An arginine on a helix of the target, with both chains of the antibody gathered around it, is the landmark of this site. The target is an Asp23/Gls24 family envelope stress response protein from Nitrolancea hollandica, or possibly one domain of it, and the binder is an antibody Fv. All structures and outcomes here are model predictions, and none comes from an experiment.

Target sequence: MMDQEKTAVSDIAVARAAAAAVTALPGVADLSPGKAAEIATYGPGETVRGVAVHRVDDAYVVDVHIIARYTPATNLQALANRVRRAVTGAVEQLGAGRIQRIDVTIDDLRGEEG

Starting design: VH: QVQLVESGPGRVKPSQTLSLTCTVSGDSVSRGFVNWNWIRQPAGKELEWIGRIYSNGITIYNPSLKSRVTISVDRSKNEFSLTLNSVTAADTAVYFCGRVSDSMLLDYWGQGTLVTVSS VL: AIQMTQSPSTLSASVGDRVTITCRASQDIFDFVAWYQQKPGKAPKLLIYDASYLQSGVPTRFSGSGSGTEFTLTISSLQPDDFASYYCQQDRKGITFGRGTKVEIK

This is the structural model for those sequences.
């Protein structure tokens, strides 16, 4: 039986915080589970789809897949940067360690539907 | 519109504690995805970030000041505060409060309050 | 801590000149850079966020560029209102400001 307090619990806390911060952004319609392979972080009794978290050299690498909210004014590069800021803030708010890299992938666009 | 106003004593004696409050209007110190900051600037010198606080109470401090600094939030008054212990003349500065938003860096600043450390 | 090395410290220019100010970060900060204008006795005013995006209400003669460790603020045609001090700032880990650049009339 796996030790549920190990890396998986820590990764899921980071993924949960990142997902909450990212989905609150005006330009994000939703997280995306990925196109080819599922993008997710798994923990005890919880799965965060659209965010994959792992460690390299004691730093976090976070891979975020989103569905962007499209308008004629949408700037996807700016949105990707806002996602990186949201993830950075989420990790800082946990009192967690360093982030090495944040990869943002926009899998789809969604029009303005309430 | 968002407005931040610093308040506190203009003079503090050496070795005592400096305490300042930032009153926020047009936004909430409890709102997620922003953070609240203290910055200071000695006369004619560089801006120095002191630290920040998030709505969940997590604080991040400038390492050079960390041993003397506390930042806290009062949700009921919609305020956040700075405490700096054991002040010296080097702590004389204009103190600003500021907001960092999710899409902009320090986008709102208070007008600043001068704090002089003298006998 | 991430150091922000800003240059020049003082710059003399005439109205109409193109002005370029640079900042170098001691480590990669993505595009987590802002530029501020400060006039004597006032709080800094945000000009550019995320290295290249113009804050609302800021004239289009201001622009920013860069990513990683090297960043620039450009004023394409200096105006009388632009004689001030300018600061860069990183926010990848805490906040660090550059030492500032004072733009003075020639």
């Amino acid at each position: 039986m796996m030790d549920q307090e190990k890396t998986a619990v820590s990764d899921i806390a980071v993924a949960r915080a990142a997902a909450a911060a990212v989905t609150a952004l005006p330009g994000v319609a939703d997280l995306s589970p990925g196109k080819a392979a599922e993008i997710a972080t798994y923990g005890p009794g919880e799965t965060v789809r659209g965010v994959a978290v792992h460690r390299v050299d004691d730093a976090y690498v976070v891979d975020v897949h989103i569905i962007a909210r499209y308008t004629p004014a949408t700037n996807l590069q700016a949105l990707a940067n806002r996602v990186r800021r949201a993830v950075t803030g989420a990790v800082e708010q946990l009192g967690a360690g360093r982030i090495q890299r944040i990869d943002v992938t926009i899998d789809d666009l969604r029009g303005e539907e309430g | 519109q968002v407005q931040l106003v610093e308040s506190g004593p203009g003079r503090v004696k050496p070795s005592q504690t400096l305490s300042l409050t930032c009153t926020v209007s047009g936004d909430s110190v409890s709102r997620g995805f922003v953070n609240w900051n203290w910055i200071r600037q000695p006369a004619g010198k560089e801006l120095e970030w002191i630290g920040r606080i998030y709505s969940n109470g997590i604080t991040i401090y400038n390492p050079s000041l960390k041993s003397r600094v506390t930042i806290s939030v009062d949700r009921s008054k919609n305020e956040f505060s700075l405490t700096l212990n054991s002040v010296t003349a080097a702590d004389t500065a204009v103190y600003f409060c500021g907001r960092v938003s999710d899409s902009m860096l320090l986008d709102y600043w208070g007008q600043g309050t001068l704090v002089t450390v003298s006998s | 801590a991430i150091q922000m090395t800003q240059s020049p410290s003082t710059l003399s220019a005439s109205v109409g000149d193109r002005v370029t100010i640079t900042c170098r970060a001691s480590q990669d900060i993505f595009d987590f850079v802002a530029w501020y204008q400060q006039k004597p006795g006032k709080a800094p005013k945000l000009l550019i966020y995320d290295a290249s995006y113009l804050q609302s209400g800021v004239p289009t003669r201001f622009s920013g560029s860069g990513s990683g460790t090297e960043f620039t603020l450009t004023i394409s045609s200096l105006q009388p209102d632009d004689f001030a001090s300018y600061y860069c700032q990183q926010d990848r880990k805490g906040i660090t400001f550059g030492r500032g650049t004072k733009v003075e009339i020639k």

Numbering runs sequentially along each chain rather than by an antibody scheme. Binder residues are marked heavy-chain or light-chain, and the arginine in question is target R85. Each mutant is built on the best design so far and compared with it.

Heavy-chain R52S is predicted to bind less well than the starting design. Heavy-chain R52, in CDR-H2, forms a salt bridge with target E92. Serine has neither the charge nor the reach to do the same, which probably explains the loss, although the mutant has no reliable placement on the target.

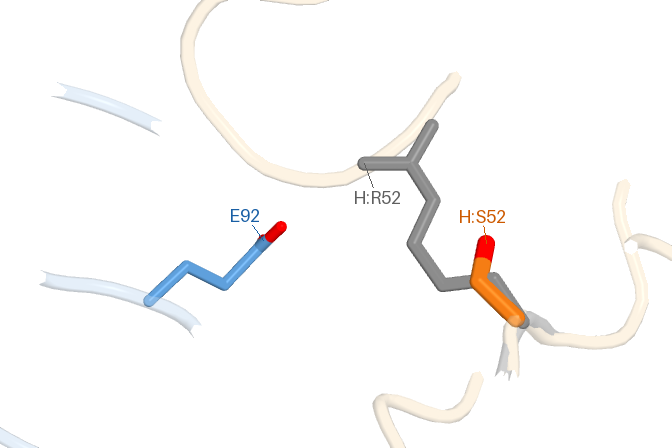
Heavy-chain R52S overlaid on the earlier pose near target E92, with the old side chain gray, the new one orange and target residues blue. Each close-up shows one of several predicted models, with close polar atoms joined by dashes; the text follows the consensus of the predictions, so the two can differ.

In the computational screen, heavy-chain S103D weakens binding. The original CDR-H3 serine makes no lasting contact, and the position of the aspartate is uncertain. Target R82 and R85 are nearby, but an added negative charge does not pay off here, and the contacts do not say why.

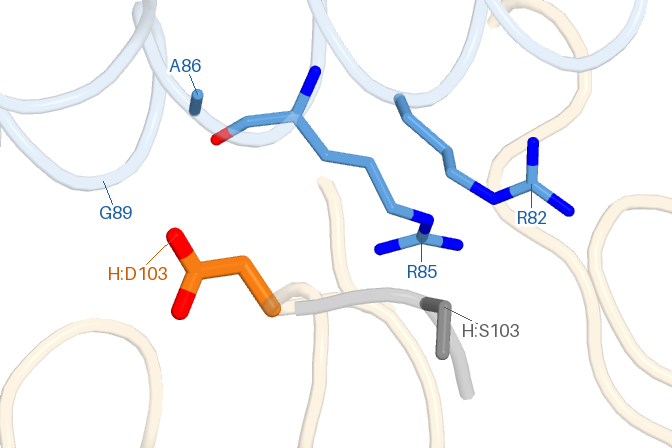
Heavy-chain S103D overlaid on the earlier pose, with target R82, R85, A86 and G89.

The modelled interaction suffers with light-chain R92S. This CDR-L3 arginine only grazes target T88, I99 and Q100, and the serine mutant finds no dependable binding mode. The long side chain may matter more than those faint contacts suggest, since serine would struggle to span the gap.

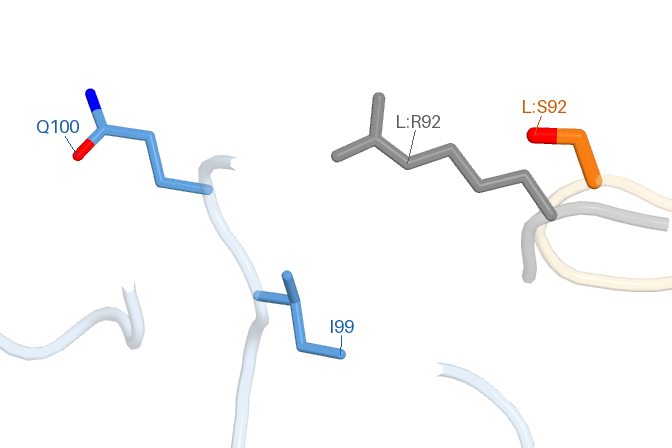
Light-chain R92S with target I99 and Q100.

Once heavy-chain N56D + light-chain D31Y is in the sequence, expected affinity is lower. Heavy-chain N56 in CDR-H2 brushes target Q93, while light-chain D31 in CDR-L1 rests against target N81. The new contacts are unresolved. An acid near target E92 or a bulky ring beside target N81 could each be unfavorable, and the pair does not separate them.

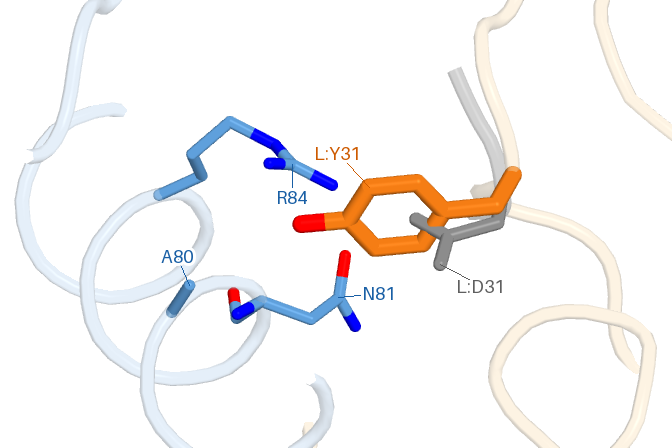
Light-chain D31Y overlaid on the earlier pose, with target A80, N81 and R84.

For light-chain F32E, predicted binding deteriorates. The CDR-L1 phenylalanine lies across target R84, R85 and T88, whereas the glutamate mutant cannot be placed with confidence. Glutamate might seem a natural partner for arginines, but their side chains also offer flat and aliphatic surfaces, which a ring probably covers better.

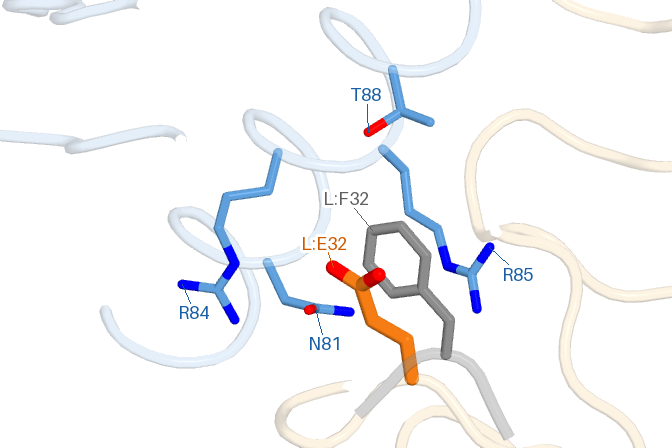
Light-chain F32E overlaid on the earlier pose, with target N81, R84, R85 and T88.

The screen predicts weaker binding for light-chain D50I. The CDR-L2 aspartate forms a salt bridge with target R85, which isoleucine cannot do. No trustworthy pose emerges, but the likely cost is a hydrophobic group sitting where the arginine had a countercharge.

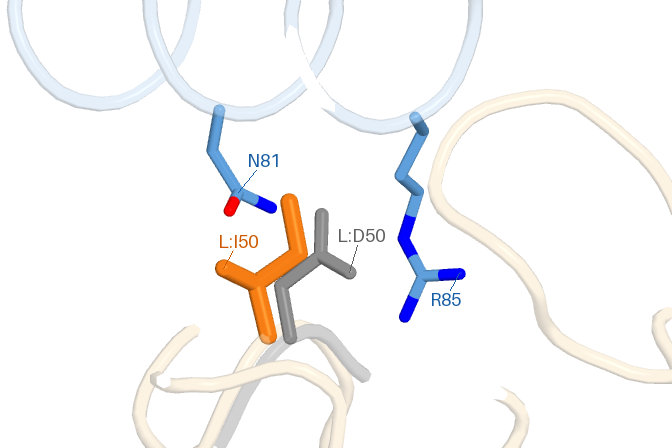
Light-chain D50I overlaid on the earlier pose, with target N81 and R85.

The computed interaction between the target and the heavy-chain F33W mutant is poorer. Heavy-chain F33, in CDR-H1, sits against target A20 and A21, a small nonpolar patch on a helix. How tryptophan would sit is unclear, though its larger ring may not fit so close to the helix backbone.

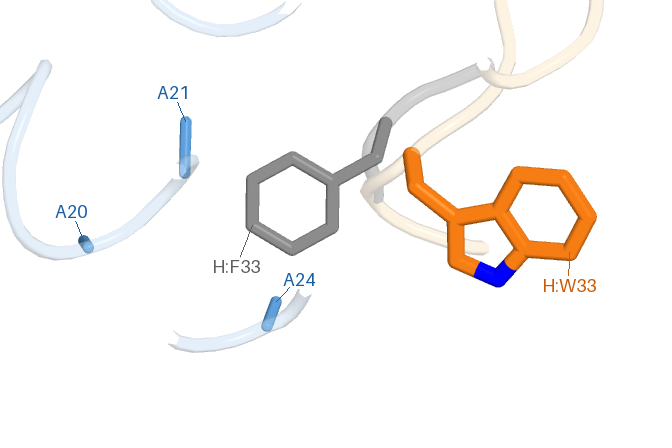
Heavy-chain F33W overlaid on the earlier pose, with target A20, A21 and A24.

With heavy-chain R52H + light-chain D31Y, affinity is expected to fall. The substitutions replace the salt bridge partner of target E92 and the residue lying against target N81, and the model settles on no clear arrangement. Histidine is short and mostly neutral, so the result agrees with heavy-chain R52S, but the tyrosine may share the blame.

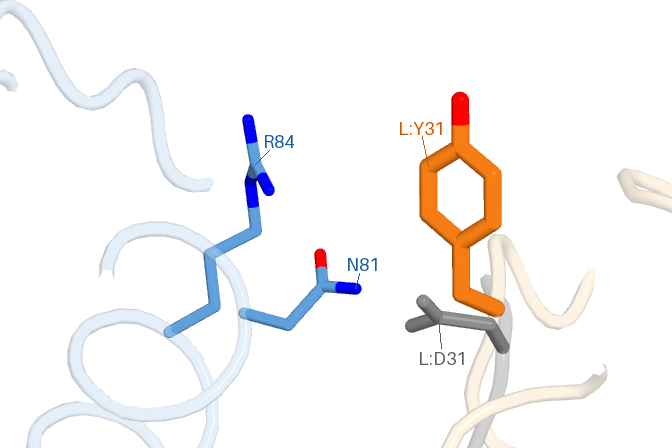
Light-chain D31Y with target N81 and R84.

Relative to the best design so far, heavy-chain L105R + light-chain D31N is predicted to bind worse. Heavy-chain L105 in CDR-H3 leans on target R85, and light-chain D31 on target N81. The mutant's contacts are uncertain. Both substitutions make the binder more positive near the target's arginines, so repulsion is plausible, though neither is tested alone.

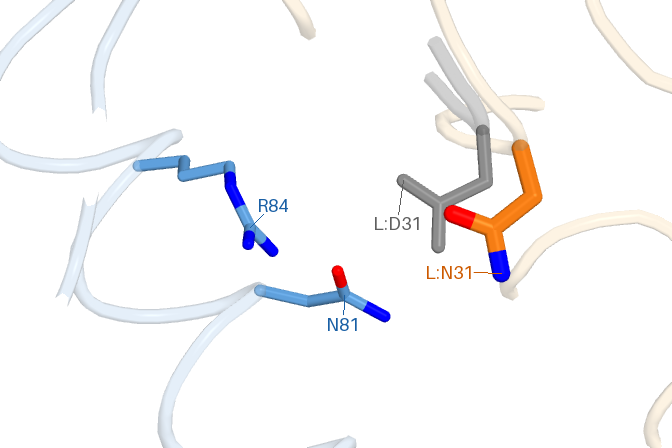
Light-chain D31N with target N81 and R84.

In the screen, heavy-chain I58Y reduces predicted binding. The CDR-H2 isoleucine contacts target Q93, and the tyrosine mutant has no well-defined pose. A broad, rigid ring may be awkward at this end of the target helix.

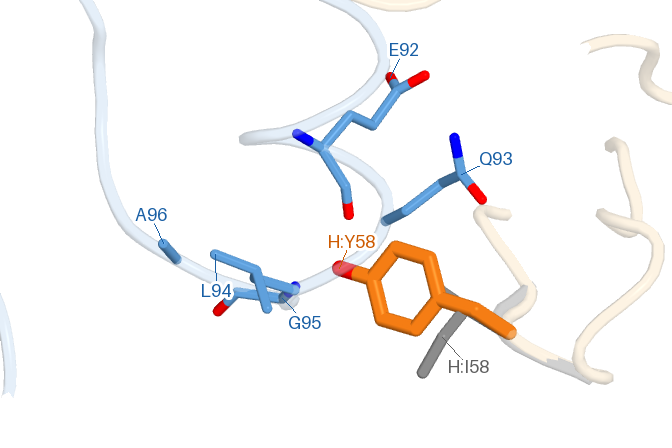
Heavy-chain I58Y overlaid on the earlier pose, with target E92, Q93, L94, G95 and A96.

The modelled interaction benefits from heavy-chain D102F + light-chain F30W. In CDR-H3, heavy-chain D102 hardly reaches target L25 and R85, while phenylalanine settles against target A21, L25 and A86, a nonpolar surface that should suit a ring better than a charge. In CDR-L1, light-chain F30 has no stable contact, while the larger tryptophan reaches target R84 and I102. Either or both could account for the gain, and the pair is carried forward.

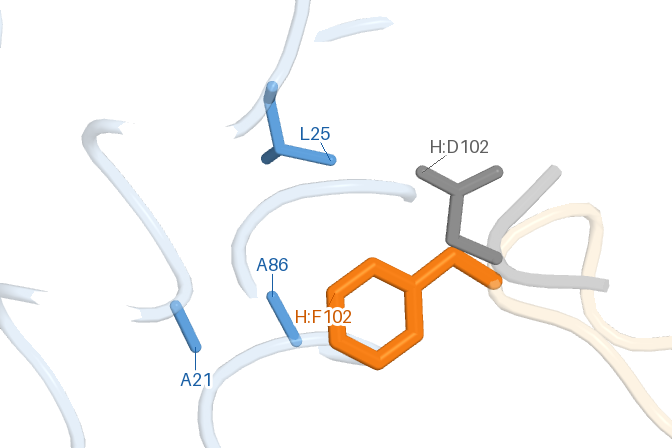
Heavy-chain D102F with target A21, L25 and A86.

Once heavy-chain Y54K + M104L is introduced, predicted affinity is much lower. Heavy-chain Y54 in CDR-H2 hydrogen-bonds to target E92 and lies against target E92 and Q93, and heavy-chain M104 in CDR-H3 contacts target R85. The mutant has no credible pose. Lysine could pair with a glutamate but lacks the ring's broad surface, and branched leucine may fit less easily than methionine. Their shares of the loss are unknown.

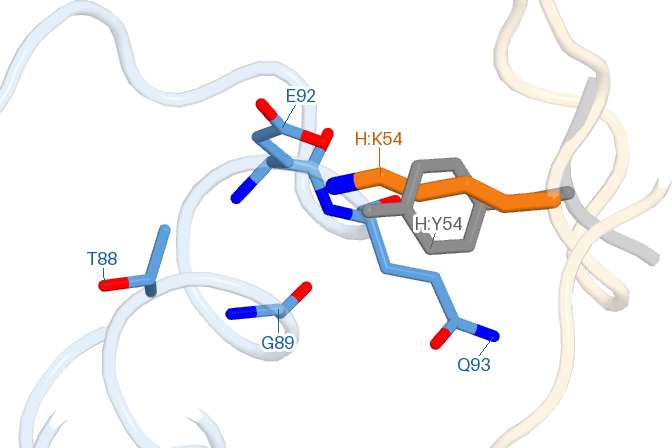
Heavy-chain Y54K overlaid on the earlier pose, with target T88, G89, E92 and Q93.

For light-chain K93D, predicted binding improves. Neither lysine nor aspartate at this CDR-L3 position touches the target consistently, so direct contact does not explain the result. Elsewhere, heavy-chain N56 now rests on target Q93 and light-chain D50 on target N81, while light-chain W30 loses target R84. The charge reversal may suit the arginine-rich helix from a distance, or it may shift the loop. The substitution is kept.

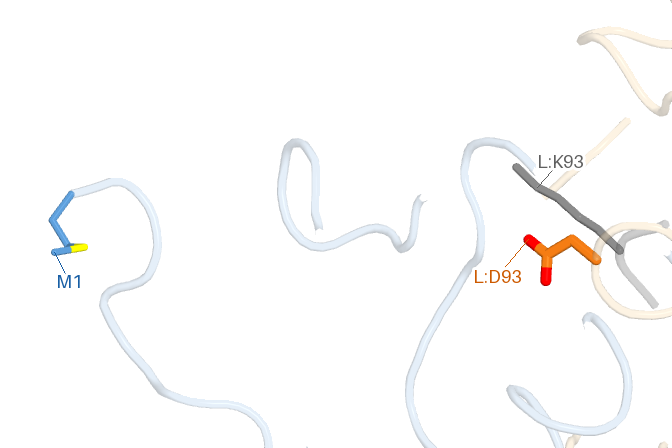
Light-chain K93D with target M1.

The screen predicts stronger binding for heavy-chain I58R. Arginine keeps the isoleucine's contact with target Q93 and extends to target G95. Light-chain D31 also gains a hydrogen bond to target N81, and light-chain D50 trades its packing against target N81 for target R85. A long, flexible side chain seems to follow this surface better than isoleucine or tyrosine. Its charge may also suit nearby target E92, although it forms no salt bridge. This mutant becomes the best design so far.

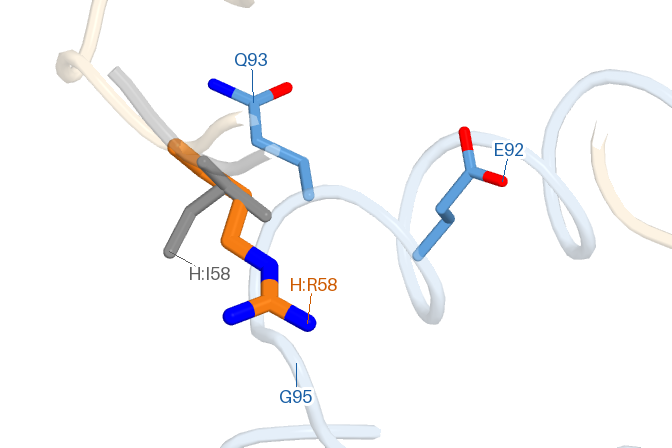
Heavy-chain I58R with target E92, Q93 and G95.

The computed interaction suffers with heavy-chain F33Y + Y54M. Heavy-chain F33 covers target A20, A21 and A24, and tyrosine keeps the last two while hydrogen-bonding to the backbone of target A20. The methionine still lies against target E92 and Q93 but loses the hydrogen bond to target E92, and heavy-chain S55 gains one to target Q93. New hydrogen bonds evidently do not guarantee a better prediction. The loss of heavy-chain Y54 may be responsible, but so may a hydroxyl on the alanine patch.

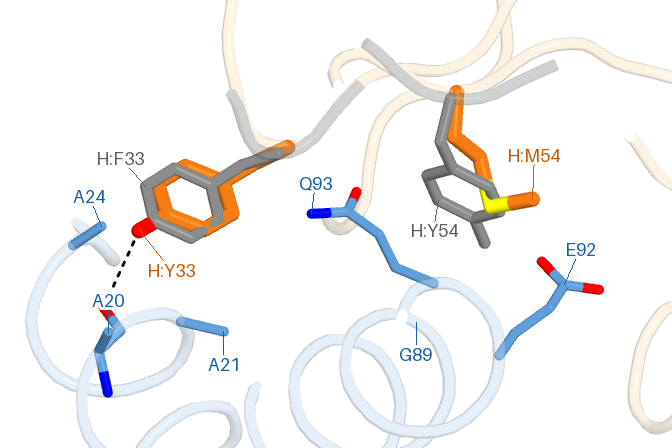
Heavy-chain F33Y + Y54M with target A20, A21, A24, G89, E92 and Q93.

With heavy-chain R58D, expected affinity drops sharply. Where arginine spans target Q93 and G95, aspartate only skims target Q93. Heavy-chain Y54 stops packing against target E92, and heavy-chain N56 exchanges its backbone hydrogen bond and packing at target Q93 for a different hydrogen bond to that residue. A short acid near target E92 probably loses reach and adds repulsion, unsettling its CDR-H2 neighbors.

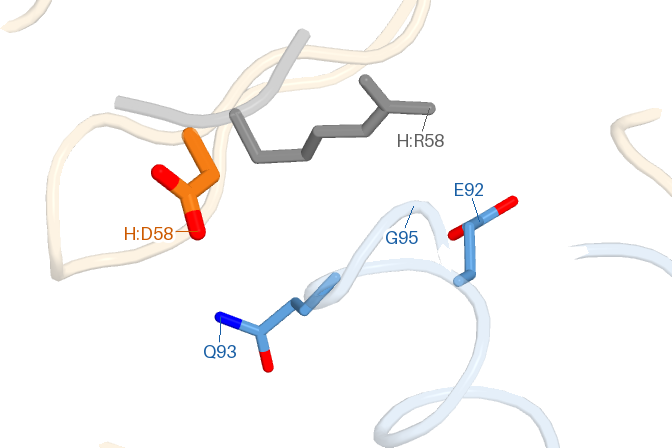
Heavy-chain R58D with target E92, Q93 and G95.

The best design overall carries heavy-chain I58R + D102F and light-chain F30W + K93D. It is predicted to bind far better than the start, with moderate confidence in the modelled interface.

Final design: VH: QVQLVESGPGRVKPSQTLSLTCTVSGDSVSRGFVNWNWIRQPAGKELEWIGRIYSNGRTIYNPSLKSRVTISVDRSKNEFSLTLNSVTAADTAVYFCGRVSFSMLLDYWGQGTLVTVSS VL: AIQMTQSPSTLSASVGDRVTITCRASQDIWDFVAWYQQKPGKAPKLLIYDASYLQSGVPTRFSGSGSGTEFTLTISSLQPDDFASYYCQQDRDGITFGRGTKVEIK

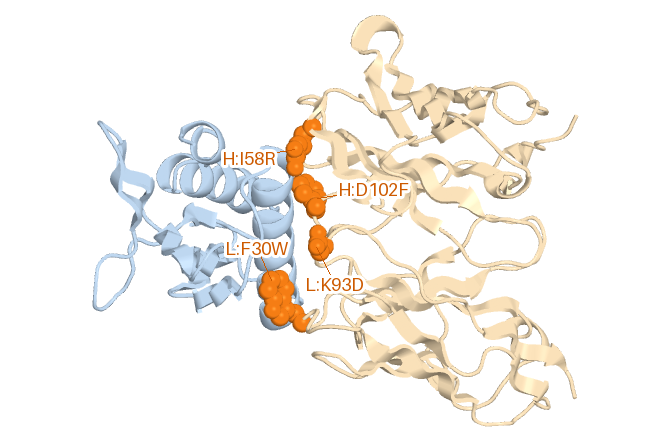
The final complex, with the target pale blue, the binder pale orange and the side chains that differ from the start as orange spheres.

The predictions favor a binder that meets both target R85 and target E92 with opposite charges and aromatic rings. At target R85, that means salt bridges from light-chain D50 and D91, with light-chain F32 covering target R84, R85 and T88. At target E92, it means heavy-chain R52 for the salt bridge and heavy-chain Y54 for hydrogen bonding and packing. Long arginines suit the edges, with heavy-chain R58 along target Q93 and G95 and light-chain R92 hydrogen-bonding to the backbone of target I99 and Q100.

Nonpolar patches appear to want rings of suitable size, such as heavy-chain F33 on target A20, A21 and A24. Heavy-chain F102 and light-chain W30 are favored as a pair, though only the tryptophan, on target I102, features among the final model's contacts. Light-chain D31 fits target N81, and aspartate is preferred to lysine at light-chain 93. The predictions argue against removing the salt bridge partners, enlarging heavy-chain F33 to tryptophan, or putting tyrosine at heavy-chain 58. Despite the target's arginines, acids are disfavored at light-chain 32 and heavy-chain 103, and an acid is strongly disfavored at heavy-chain 58.